Side-chain substitutions in a minibinder against an ADF-H domain protein

The target was an ADF-H domain-containing protein from Agaricomycotina, or possibly one domain of it: MHLNVPTFYLILTTTTMSSATVDIPQAVKDSLRKFRFARRNAGTAAIVIKINKAKLIMEEVEQFDNISIEELAEELPENSPRYVVLSHELKHKDGRTSFPLVLINWAPTTSETGMLTLHASALLNFQNTADVSKVIEIREGPEALTKEEVDSKLLS

The starting design was a minibinder of 64 residues: YSAEFYRRLGPSLGQFRGVLQRRRVPPGRAAEFAAEYARYFAENKDPEDEAIHRAFMRRVRPLL

Backbone model:
Amino acid sequence: MHLNVPTFYLILTTTTMSSATVDIPQAVKDSLRKFRFARRNAGTAAIVIKINKAKLIMEEVEQFDNISIEELAEELPENSPRYVVLSHELKHKDGRTSFPLVLINWAPTTSETGMLTLHASALLNFQNTADVSKVIEIREGPEALTKEEVDSKLLS
Amino acid sequence: YSAEFYRRLGPSLGQFRGVLQRRRVPPGRAAEFAAEYARYFAENKDPEDEAIHRAFMRRVRPLL
């Protein structure tokens, strides 16, 4: 590869911006741990995390102790991505109720491209930190985030 | 209201109108709720538009 100084600078600058690391502060890690270990016997709960692009850190936006999936969709921005961890009240055909953890990867296609790129680049780190194996992708907006969709993905 | 205000309001009001549509709020009531949303947005000093939206949703959801 033959690079002169201007071309090398552009490649280096672009690579550096593309590989920027988003930090997960200890306070966010502590909130995720508390959320994961909370004892639950009724209702769906959620914790919402965003990236602060200016600071390159994750921030807790809100926790909901009891919210329906459809109500949650009304609270999420339609033009900005979020990481949402649910403790979802799931009723099984045999009458048993469980509260599995699931990650809603909220990434509406109407979001700013730079934010979507940054959000996608940090997804694996967030998922590992939150220690949640099931991920549901939502790109179409609030109409795609329903109890039926979440239940279907968890019971499959 | 200023052009800047309407620029800020647009996305948030659009989101709220989507809520009203999905909940099938009748058009006359929807117009009243949308007007109240805009007034609440103008009067709320929170710098985060999303926080204003969430606060209004907590107020209005029982009425929907």

The site was rich in glutamate. Helix 1 of the binder lay against target residues E74, L76, E78, P142 and E143, while helix 3 met E62, E71, E74, E75, P77 and R82. A binder loop reached the target's K50. All structures and outcomes described here were computed rather than measured. Each variant carried one substitution in the binder and was compared with the parent sequence, the best design up to that point, which was replaced only when a variant improved on it.

G to R at position 18 was predicted to be favorable for binding. The glycine, in helix 1, had made no steady contact, whereas arginine formed a salt bridge with target E78, and binder M57 gained packing against target E75. A long, positive side chain evidently suited this acidic loop, and the variant became the parent sequence.

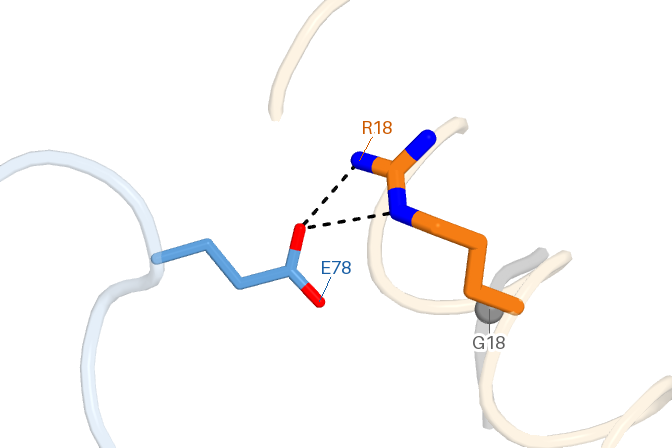
G to R at position 18 beside target E78, with the old side chain in gray, the new one in orange and the target residue in blue. Dashes in these pictures mark polar contacts in a single prediction; the discussion ignores those that don't recur across predictions.

Once Q to R was made at position 15, the binder was expected to grip the target more loosely than the parent sequence did. This helix 1 position kept its hydrogen bonds to the backbone of target E74 and L76 but lost its packing on E78. Binder R23 gained a salt bridge to target E71, binder R54 shifted its packing from target E75 to V61, and binder R61 lost its bridge to target E74. The losses apparently outweighed the gains.

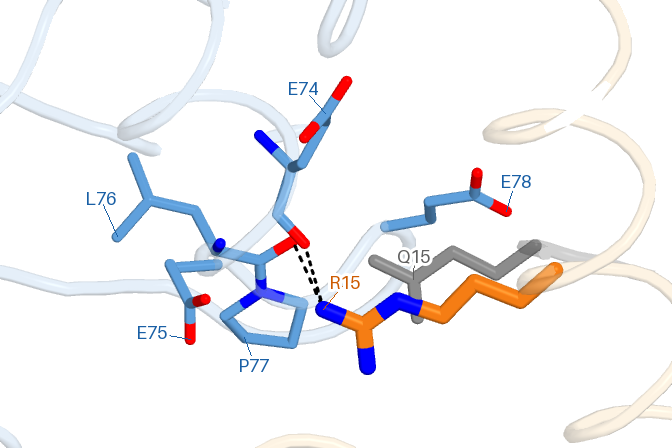
Q to R at position 15, with target residues E74 through E78.

P to E at position 11 appeared to impair predicted binding severely. The proline, in helix 1, had no steady contact with the target, and the variant could not be placed with confidence. Lost contacts therefore did not explain the result, although added negative charge or altered helix geometry may have contributed.

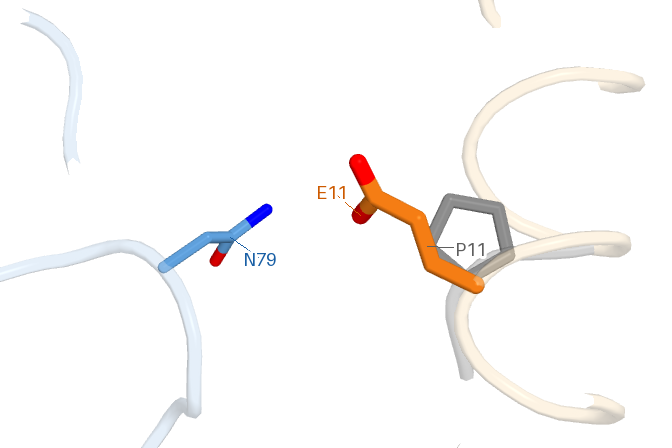
P to E at position 11, laid onto the parent's pose near target N79.

According to the prediction, E to A at position 43 made the binder no better or worse at holding the target. Neither side chain made steady contact from this position in helix 2, and the parent sequence kept its glutamate.

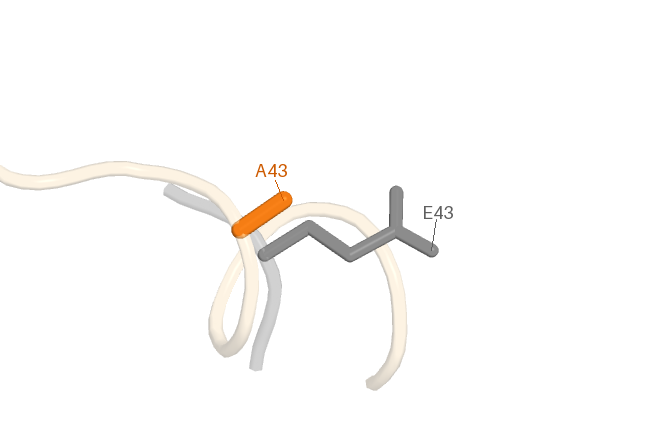
E to A at position 43, with no target residue close enough to draw.

H to K at position 53 was computed to be strongly unfavorable. The histidine, in helix 3, had hydrogen-bonded to the backbone of target E74, and with lysine no reliable binding arrangement emerged. A flexible, charged chain probably could not reproduce the geometry of the ring's bond, even on an acidic surface.

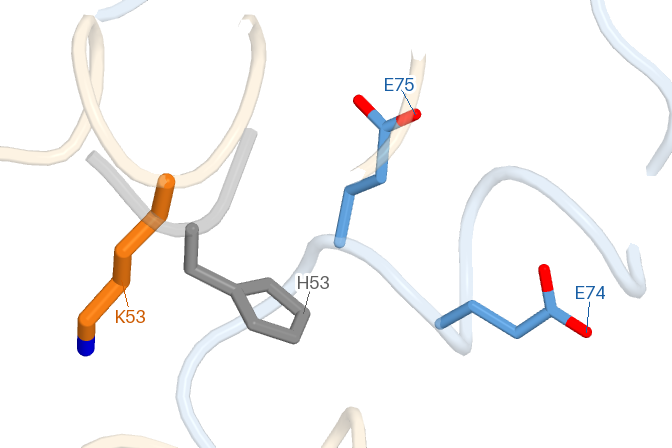
H to K at position 53, laid onto the parent's pose beside target E74 and E75.

With R to A at position 23, the modelled grip was far looser than that of the parent sequence. The arginine had linked helix 1 to target E74 through a salt bridge. Alanine had neither the reach nor the charge for this, which plausibly explained why the binder's placement became uncertain.

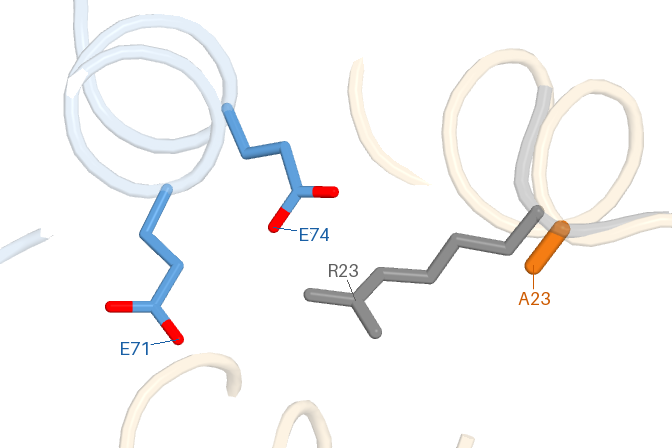
R to A at position 23, laid onto the parent's pose beside target E71 and E74.

R to Y at position 61 appeared, in the model, to impair binding greatly. From helix 3, the arginine had rested against target E71 and formed salt bridges with both E74 and E75. The tyrosine variant had no dependable pose, suggesting that a large neutral ring was no substitute for a cation between two carboxylates.

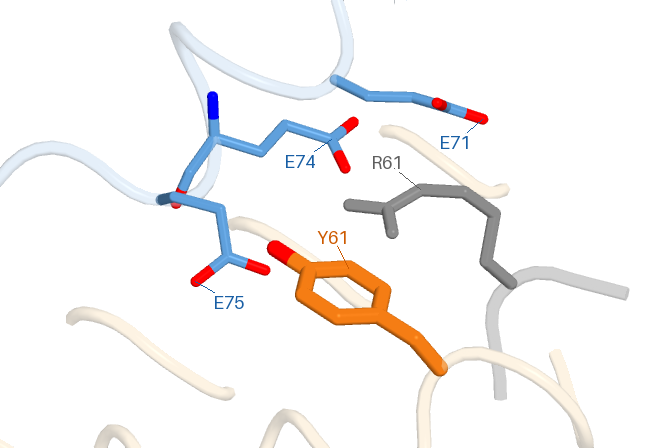
R to Y at position 61, with target E71, E74 and E75.

By prediction, R to N at position 18 made the binder worse at holding the target. The salt bridge to target E78 became a hydrogen bond, and binder M57 lost its packing on target E75. Polar contact alone seemed to be worth less here than a charge pair.

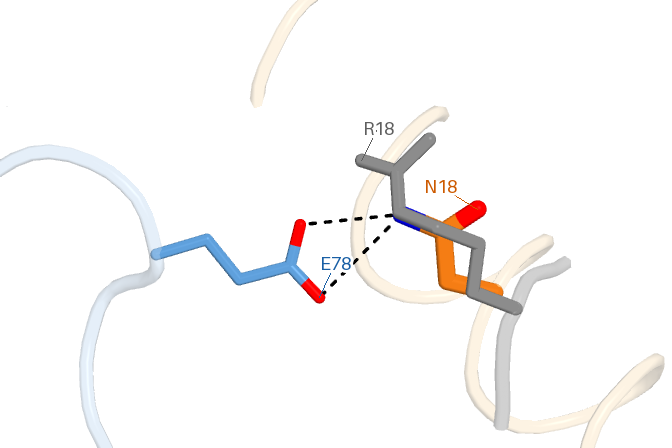
R to N at position 18, with target E78.

E to Q at position 48 had an unfavorable predicted effect. The glutamate, in the binder's loop, had formed a salt bridge with target K50, which glutamine only grazed. Since the two side chains were similar in size, the negative charge was probably what mattered.

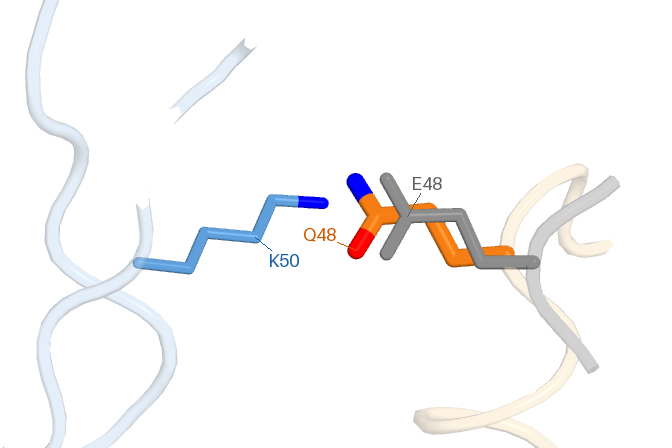
E to Q at position 48, with target K50.

Once R to E was made at position 61, the binder was expected to hold the target far more loosely. No convincing complex was obtained. Beyond removing the arginine's bridges to target E74 and E75, the substitution presumably set a carboxylate against acids that repelled it.

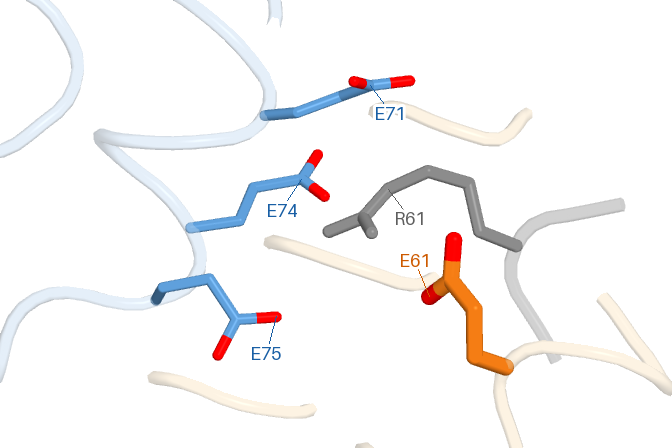
R to E at position 61, with target E71, E74 and E75.

R to H at position 54 appeared to weaken computed binding. The arginine, in helix 3, had formed a salt bridge with target E62 and packed against E75. Histidine touched both and hydrogen-bonded to E75, but the bridge was gone. Binder E50 gained packing on target V61, while binder R22 lost contact with target E143. The shorter, mostly neutral ring seemed a poor replacement for the charge.

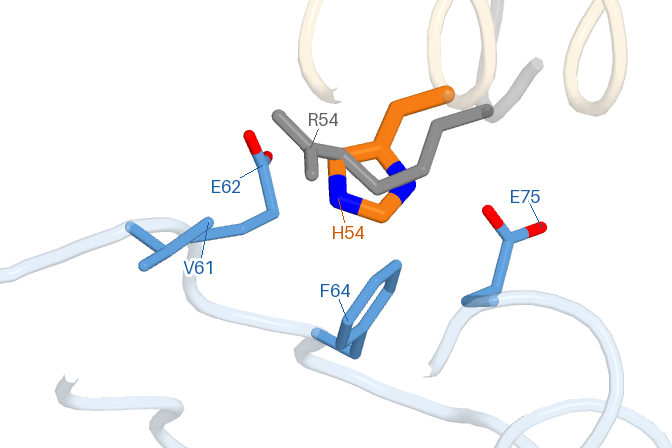
R to H at position 54, with target V61, E62, F64 and E75.

According to the prediction, R to K at position 54 made the binder much worse at holding the target. The local contacts did not explain this, since lysine kept the bridge to target E62 and added both a bridge and a backbone hydrogen bond to E75. Elsewhere, however, binder R22 lost its packing on target P142 and E143, and binder H53 lost its bond to target E74. Accommodating lysine may have shifted the rest of the interface.

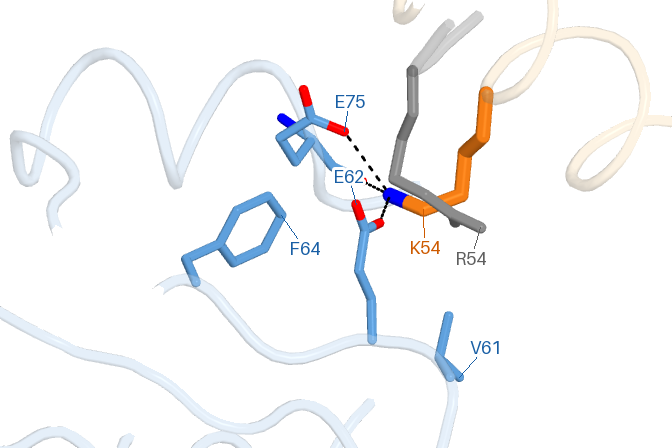
R to K at position 54, with target V61, E62, F64 and E75.

R to Y at position 22 was predicted to be highly unfavorable. In the parent sequence, this helix 1 arginine lay against target P142 and E143, and with tyrosine the binding mode was unresolved. The rigid, uncharged ring may have fitted this acidic part of the site poorly.

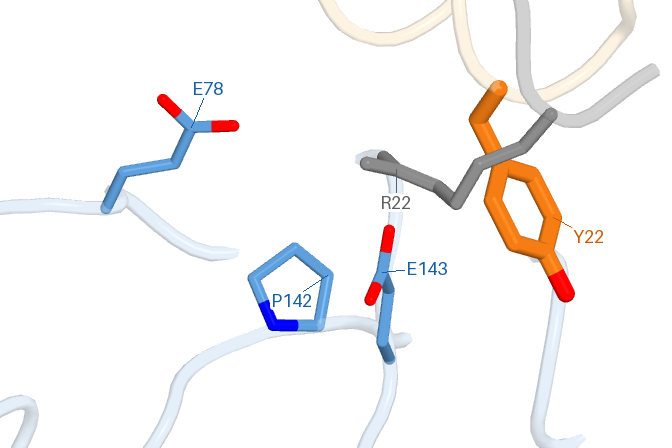
R to Y at position 22, with target E78, P142 and E143.

After R to E at position 18, the expected grip was far weaker than that of the parent sequence. An acid replaced the salt-bridge partner of target E78, and the binder could not be reliably positioned. The descending order of arginine, asparagine and glutamate was consistent with attraction giving way to repulsion.

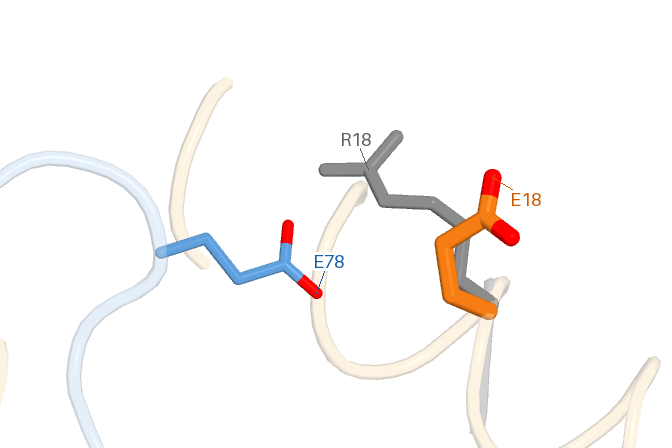
R to E at position 18, laid onto the parent's pose beside target E78.

R to M at position 58 appeared to impair modelled binding sharply. This helix 3 arginine had only brushed target E75, yet the methionine variant lacked a credible pose. So slight a contact did not account for the loss, though longer-range attraction to the acidic surface might have.

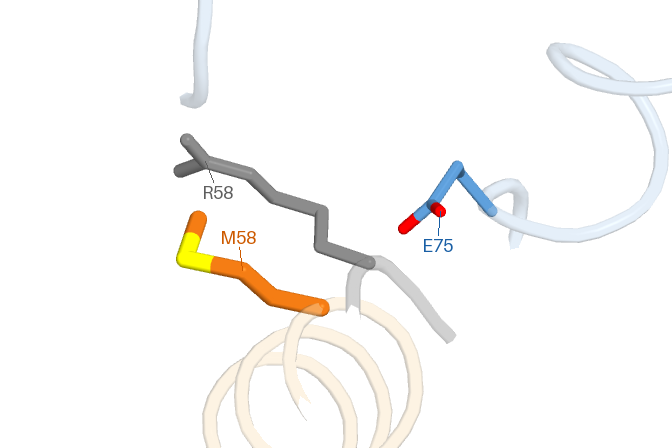
R to M at position 58, with target E75.

The prediction indicated that R to E at position 54 left the binder far less able to hold the target. No trustworthy placement was found. Where arginine had paired with target E62 and lain against E75, glutamate would probably have been repelled by both.

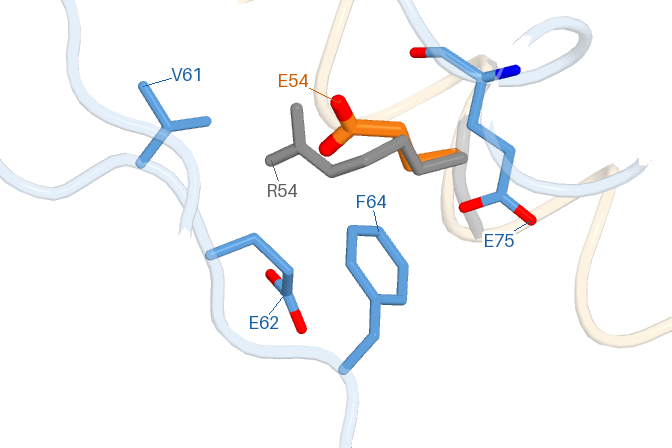
R to E at position 54, laid onto the parent's pose beside target V61, E62, F64 and E75.

E to D at position 50 was computed to be favorable. Like the glutamate at this helix 3 position, aspartate packed against target P77 and formed a salt bridge with R82. The only contact change was that binder R22 no longer touched target E143, which did not explain the gain. The shorter acid may have held the same bridge with less freedom to lose. This variant became the parent sequence.

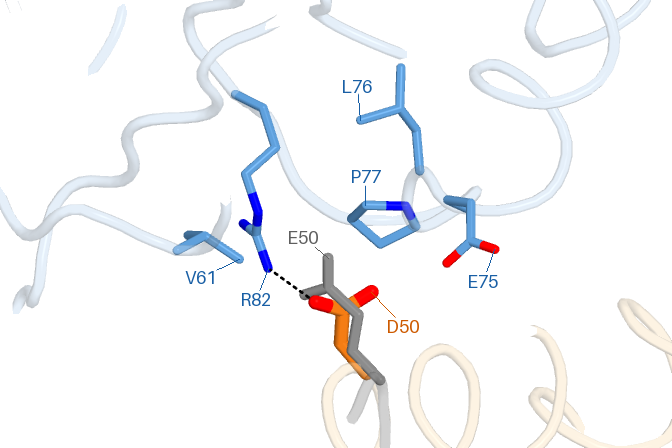
E to D at position 50, with target V61, E75, L76, P77 and R82.

Once Q to R at position 15 was made in this parent sequence, the binder was predicted to grip the target more tightly. Arginine kept the hydrogen bonds to the backbone of target E74 and L76, and this time also preserved the packing on E78. Binder R54 gained contact with target V61, while binder H53 lost its bond to target E74. The two tests of this substitution differed only at binder position 50, so aspartate may have allowed a fit that suited arginine. The substitution was carried forward.

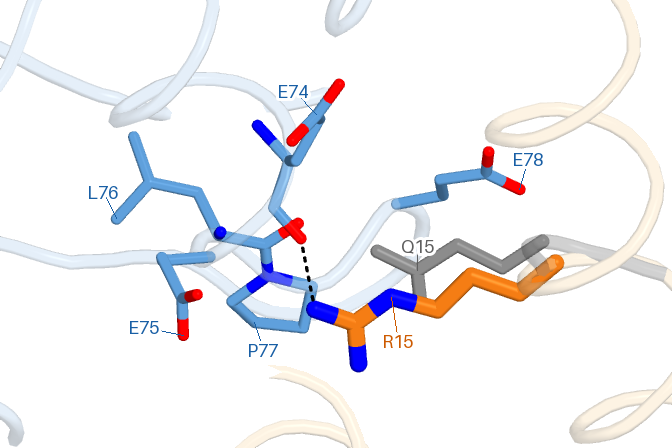
Q to R at position 15, with target E74, E75, L76, P77 and E78.

R to A at position 54 appeared to cause a large loss of predicted binding. The arginine had packed against target V61 and bridged to E62, and without it the pose was uncertain. A methyl group presumably could supply neither interaction.

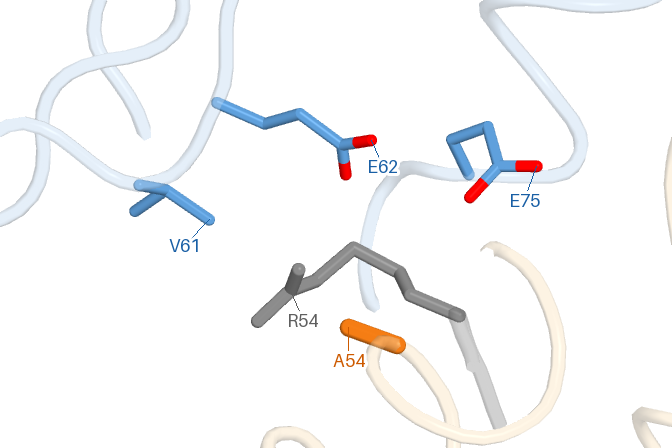
R to A at position 54, with target V61, E62 and E75.

The best design combined G to R at position 18, E to D at position 50 and Q to R at position 15, and was predicted to bind far better than the starting design, with a confidently modelled interface. Its sequence was: YSAEFYRRLGPSLGRFRRVLQRRRVPPGRAAEFAAEYARYFAENKDPEDDAIHRAFMRRVRPLL

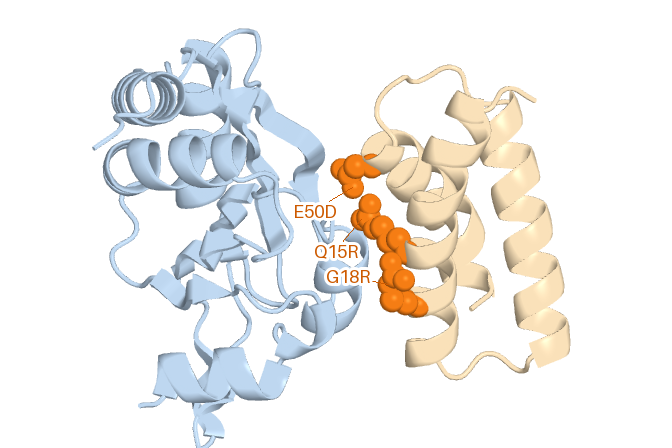
The final complex, with the target in pale blue, the binder in pale orange and the side chains that differ from the start as orange spheres.

Overall, the predictions favored arginines on two binder helices facing the target's glutamates. On helix 1, R15 bonded to the target backbone, R18 paired with target E78, and R23 paired with target E71 and E74. On helix 3, R54 and R58 paired with target E62, and R61 with target E74 and E75. Binder V19 and M57 packed around target E74, and binder R22 against target P142. Acids were favored opposite the target's basic residues: glutamate at binder position 48 for K50, and the shorter aspartate at position 50 for R82. Arginine at position 15 helped only when that aspartate was present.

The predictions disfavored acids at binder positions 11, 18, 54 and 61, and every tested neutral replacement of the charged residues at 18, 22, 23, 48, 54, 58 and 61. Positive charge alone was not sufficient, since lysine served poorly in place of either H53 or R54. The preferred binder matched the target's charges with side chains of suitable length and shape.